Target, a YopX domain-containing protein from Bacillota: MFRFIINATGKFHSGSLIYYKEEDSFDFVPSRNADISLLVGYIHIGIDSETMTAQQVWGLYPCEGWVEKTLDIPSFIEGELIVEGDIQPGMTYRLDGSEKWTAKFNSQTGWVCIGESEIIKSDTIIKFAENTIAVINDSKLKSLWLKPELE

Starting binder, a 94-residue miniprotein: GLMAYLNANPKVSSVYWFLKDILFGGGEDALDELKDKVREIIDDEDEQEKVFAIMDAIKDQDDEKVVEAFKEIEDDLQLLKQIMKVLRLFREDN

Here is the predicted structure of the unmutated complex.
């Protein structure tokens, strides 16, 4: 079981979040050290075992299943997303239940939401990497919001 | 091991976990039904055989064979993409 802790540093990992349509994949350039992988559905959050902080999102995620929806990007803070749990370097872990999550896409803004798109006042919303936002409630991840460059 | 391989290959890992969810989360006929879906969508018989080898290895829970089977296709992004399409369409039908 994983807990997500927010450190509001005001800093995030700069770079480019890219979605390669020919590969149906997200990538983050330049990638950062991420020797732990946390699966959210079938996409990965890369975690650095030295800091236990999330670095980037990457992996195969076909866009054919994305449902068009008007999405309002939530207000967010910038900082570190820290992952707590019985987690070891070099391992892949899964967020239970996230395999049933769906993606919603606003083609006018370029934002993709994987997971729960409804935002409530008790949610904490953190940008931890370029165009990469996590929605956290009670130390649990509710959704990922991604605005990739389309290539 | 399998976990280390998957962590180093996020695109393969996406395919592996989706396959595992279907093969172990579906009914007792999931393996055969998924193979039929593979035959429907993936035209190349050599590619079909590689996908079947992965599916069989996962169902048998043979981690070494899973890694060996995925290594044959890990750089074939079009095939990995086709497998994900098969899995998504299969899940929609069931």

The site combines the target's strand residues L39, H44, W58, L60 and R94 with loop residues such as Y42, P62 and M91, and the acidic E23, D24, E64 and E99. The binder meets it with helices 1, 2 and 6, and the starting design is the initial lead. All structures and binding effects here are computed predictions, not measurements.

The first candidate combines K11N, F18R and D21E in helix 2. K11 forms a salt bridge with target E23, F18 lies against target Y42, and D21 hydrogen-bonds to Y42 and pairs with target R94. In this variant, the binder's predicted hold on the target is weaker. No reliable pose emerges, so the loss cannot be traced to one edit.

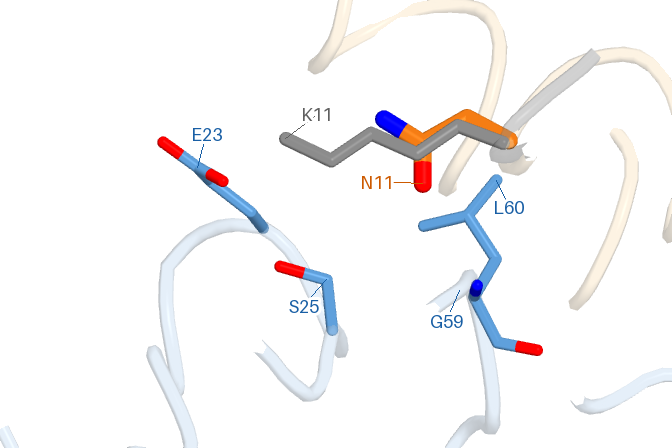
K11N, overlaid on the lead's pose near target E23 and L60, with the old side chain gray, the new one orange and target residues blue. In every panel, a dashed line is a polar contact in that particular model; the discussion ignores those that don't recur across predictions.

N7K changes a helix 1 asparagine that hydrogen-bonds to the backbone of target D35 and S37 and touches G90 and M91. The variant is predicted to leave the binder less able to bind the target. Lysine reaches the backbone of target A34 and rests on D35, but the original contacts disappear. A short amide probably suits this stretch of backbone better than a long, flexible cation.

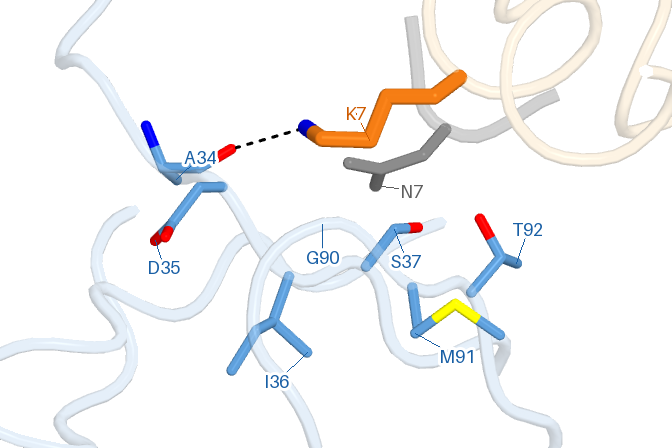
N7K near target A34, D35, S37 and M91.

The next candidate pairs N7H, at the same backbone-binding position, with W17I, which replaces a helix 2 tryptophan lying on target L39, Y42 and R94. For modelled binding to the target, the pair is detrimental. The complex has no dependable pose; losing either the amide or the broad ring could be responsible.

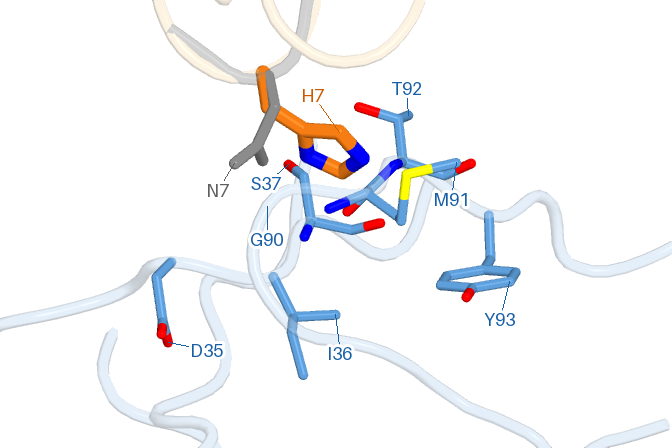
N7H, overlaid on the lead's pose near target D35, S37 and M91.

K11V alters the lysine that pairs with target E23 and touches L60. Predicted binding after this edit is about unchanged, and the lead stays as it is. Valine keeps the L60 contact without the salt bridge, while binder L77 and K81 also settle against L60. The charge pair appears dispensable, perhaps because the added packing offsets it.

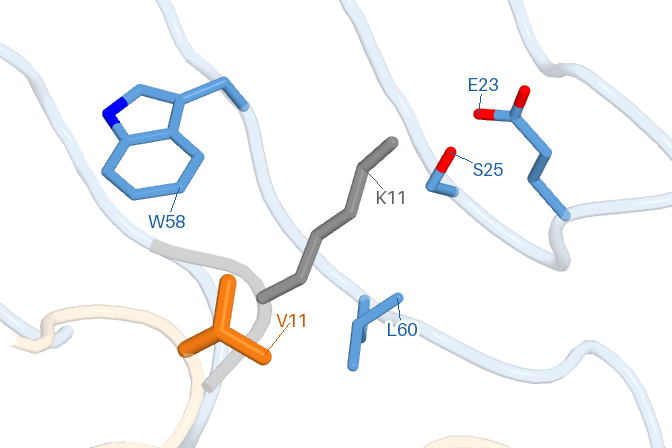
K11V near target E23, W58 and L60.

R88L replaces a helix 6 arginine that forms a salt bridge with target E64 and touches G65. What it produces in the model is tighter binding, and it joins the current lead. Leucine sits against target P62, and binder N7 gains a hydrogen bond to target S37. Nonpolar packing on the proline ring is plausibly worth more than a charge pair competing with water.

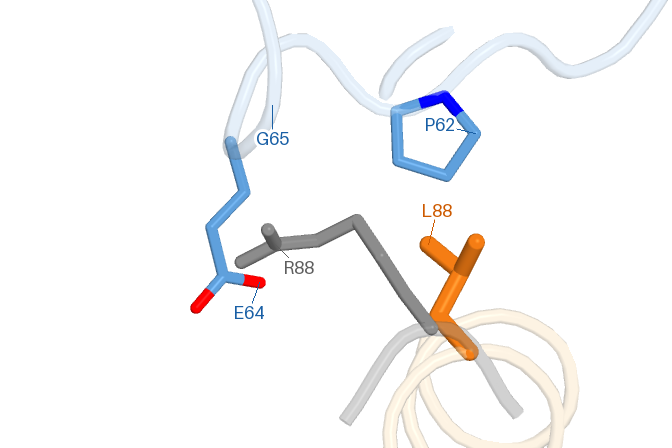
R88L near target P62, E64 and G65.

A8G, W17Y and E92F come next. A8 in helix 1 and E92 in helix 6 have no persistent target contact, while W17 covers target L39, Y42 and R94. This variant's hold on the target is computed to be weaker. Tyrosine retains L39 and R94, F92 only grazes target G65, and binder S14 loses target L60. Glycine may destabilize helix 1, though its effect is not isolated.

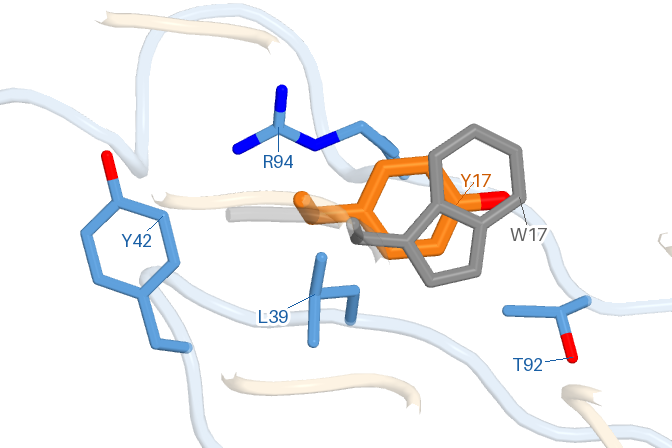
W17Y near target L39, Y42 and R94.

Another candidate combines W17Y and E92F with S13V, at a helix 2 serine that only brushes target H44 in the current lead. The variant is expected to leave the binder better able to bind, and all three edits carry forward. V13 fits against target L39, H44 and T92, Y17 lies on L39 and R94, and F92 rests on G65. Binder N7 shifts its hydrogen bonding to the backbone of target T92. Valine likely fills space that serine leaves open, but this candidate also differs from the previous one in keeping A8.

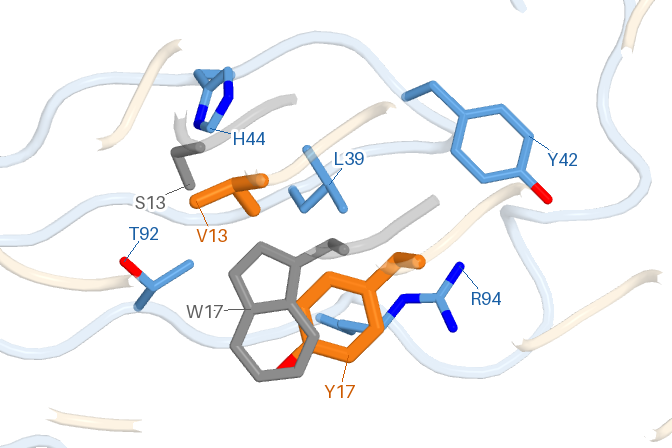
W17Y and S13V near target L39, H44, T92 and R94.

Y17D replaces the ring lying on target L39 and R94. For predicted binding, it is strongly detrimental, and no credible pose remains. Although aspartate could in principle pair with the arginine, this position probably needs a broad surface to cover the leucine and the flank of R94.

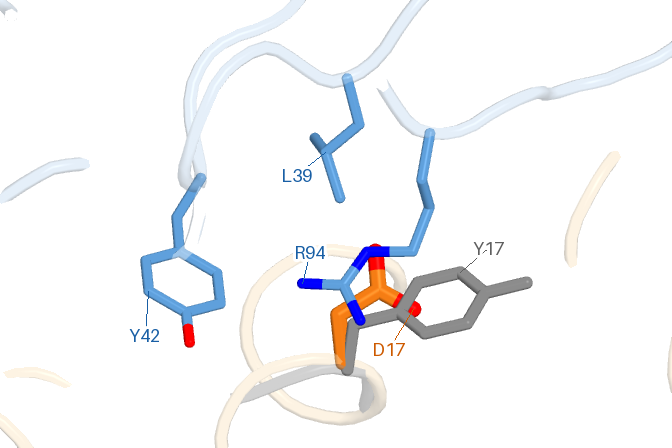
Y17D, overlaid on the lead's pose near target L39, Y42 and R94.

F18T changes the phenylalanine resting on target Y42. Modelled binding after the edit is greatly reduced. Threonine still touches Y42, as binder M84 and L88 now do, but binder S14 loses that contact and D21 loses its hydrogen bond to Y42. The branched, polar side chain may sit poorly in the helix and disturb the fit around the tyrosine.

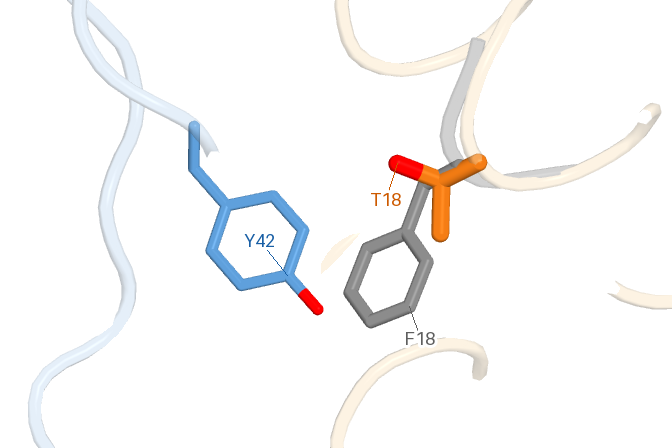
F18T beside target Y42.

A8G, K11T and I83A together alter binder residues that make no lasting target contact in the current lead. What they produce is much weaker predicted binding. T11 skims target L60 and binder F92 leaves target G65, changes too small to explain the result. Damage to the binder's own helices or packing is one possibility.

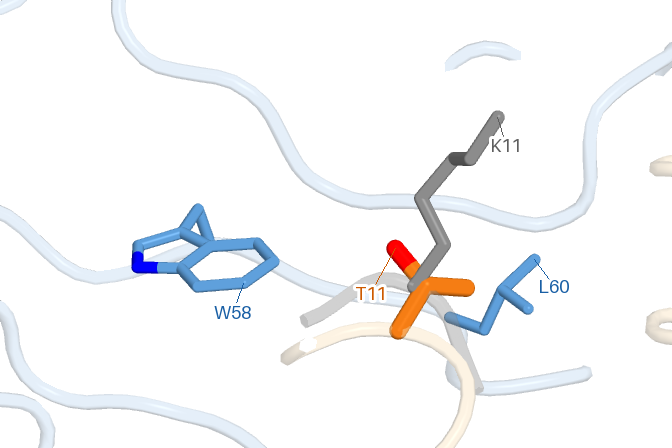
K11T near target W58 and L60.

Y17E, L88R and F92E put charges where the binder touches target L39 and R94, P62, and G65, respectively. The variant's modelled hold on the target is far weaker, and its pose is unresolved. The result fits a preference for uncharged packing at these positions, without separating their contributions.

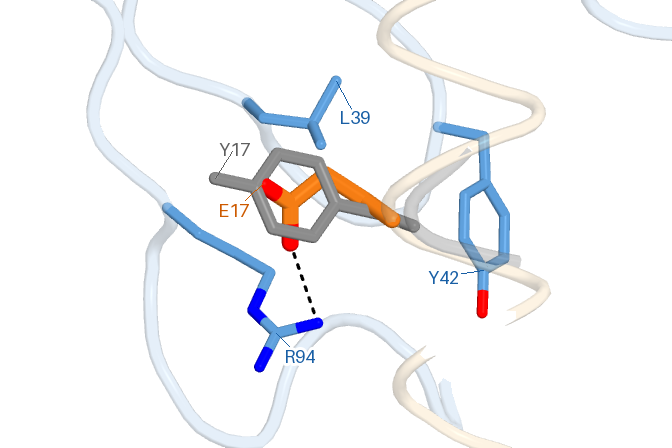
Y17E near target L39, Y42 and R94.

N7L, F18L and F92L replace the amide bonded to the backbone of target T92 and the rings on target Y42 and G65. The variant is predicted to leave the binder much less able to bind. Each leucine still touches the target, with L7 on G90 and M91, but the backbone hydrogen bond is gone. That loss may matter, as may the change from flat rings to branched chains.

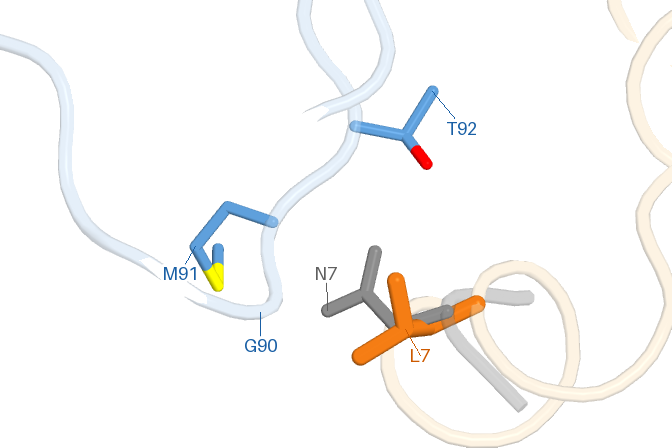
N7L near target G90, M91 and T92.

Y17F removes the hydroxyl from the ring on target L39 and R94, while L80F enlarges a helix 6 residue at the fringe of target L60. For computed binding, the combination is detrimental. Both phenylalanines keep their predecessors' contacts, and binder K85 loses its contact with target E64. The contacts do not reveal which edit is responsible.

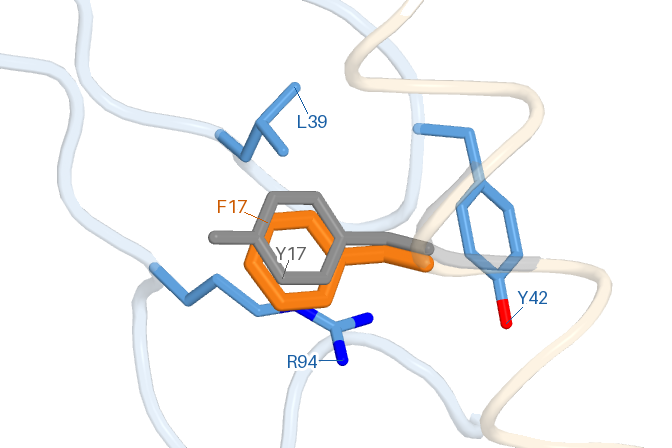
Y17F near target L39, Y42 and R94.

Y17M exchanges the same tyrosine, on target L39 and R94, for a flexible nonpolar chain. Predicted binding after this edit is reduced. Methionine keeps L39 but not R94, and binder F92 loses target G65. Hydrophobicity alone seems insufficient here, since a flat ring can also lie along the arginine.

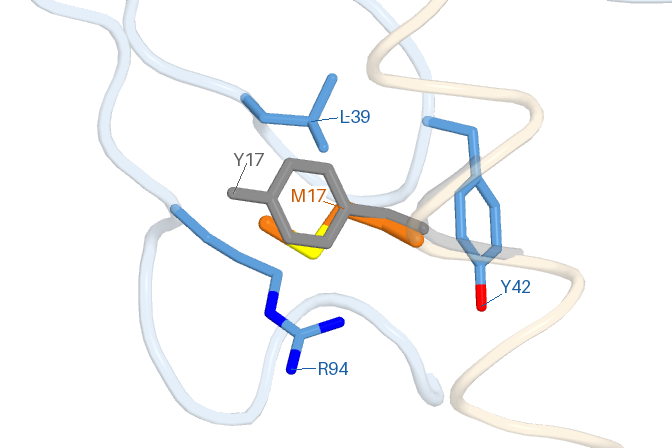
Y17M near target L39, Y42 and R94.

F18A shrinks the residue on target Y42, and R91K replaces a helix 6 arginine that hydrogen-bonds to the backbone of target E99. What the pair produces is tighter predicted binding, and both edits enter the lead. A18 still touches Y42, now joined by binder M84, L88 and K91, while L89 reaches target E64. Binder L88 leaves target P62, and F92 leaves G65. Alanine may make room for helix 6 while preserving the D21 hydrogen bond lost with threonine, although neither edit is tested alone.

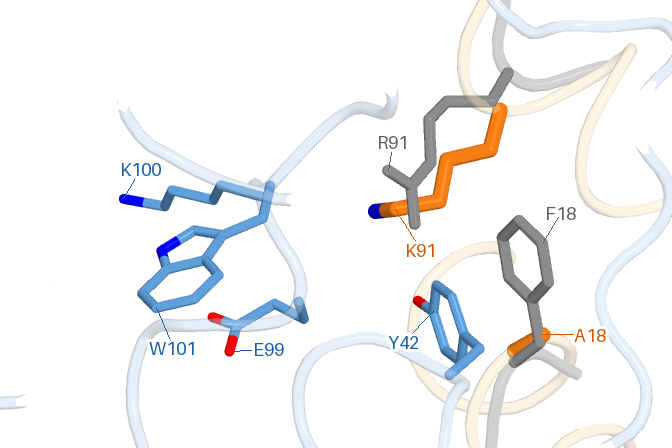
R91K and F18A near target Y42, E99, K100 and W101.

The best design carries S13V, W17Y, F18A, R88L, R91K and E92F. It has a confidently modelled interface and is predicted to bind far better than the starting design.

Final binder: GLMAYLNANPKVVSVYYALKDILFGGGEDALDELKDKVREIIDDEDEQEKVFAIMDAIKDQDDEKVVEAFKEIEDDLQLLKQIMKVLLLFKFDN

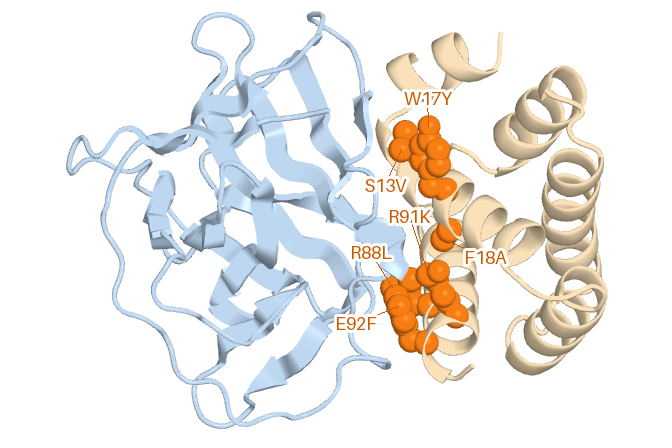
The final complex, with the target pale blue, the binder pale orange and side chains that differ from the start shown as orange spheres.

The predictions favor a binder that surrounds target Y42 from helices 2 and 6, using S14, A18, M84, L88 and K91, with D21 hydrogen-bonding to the tyrosine and pairing with target R94. They favor asparagine at binder position 7 for the target backbone, valine at 13 against target H44 and T92, and an aromatic ring at 17, here tyrosine, over target L39 and R94. In helix 6, they favor leucine over arginine at 88. The best design also places F92 against target W101 and T102, and K81 and K85 against the target's acidic edge. The preferences at 13, 18, 91 and 92 rest on combined edits, while the salt bridge from position 11 appears optional.

The changes to avoid on this evidence are lysine at 7, an acidic or flexible side chain at 17, and threonine at 18. Glycine at 8 is also suspect, though it is only tried alongside other edits.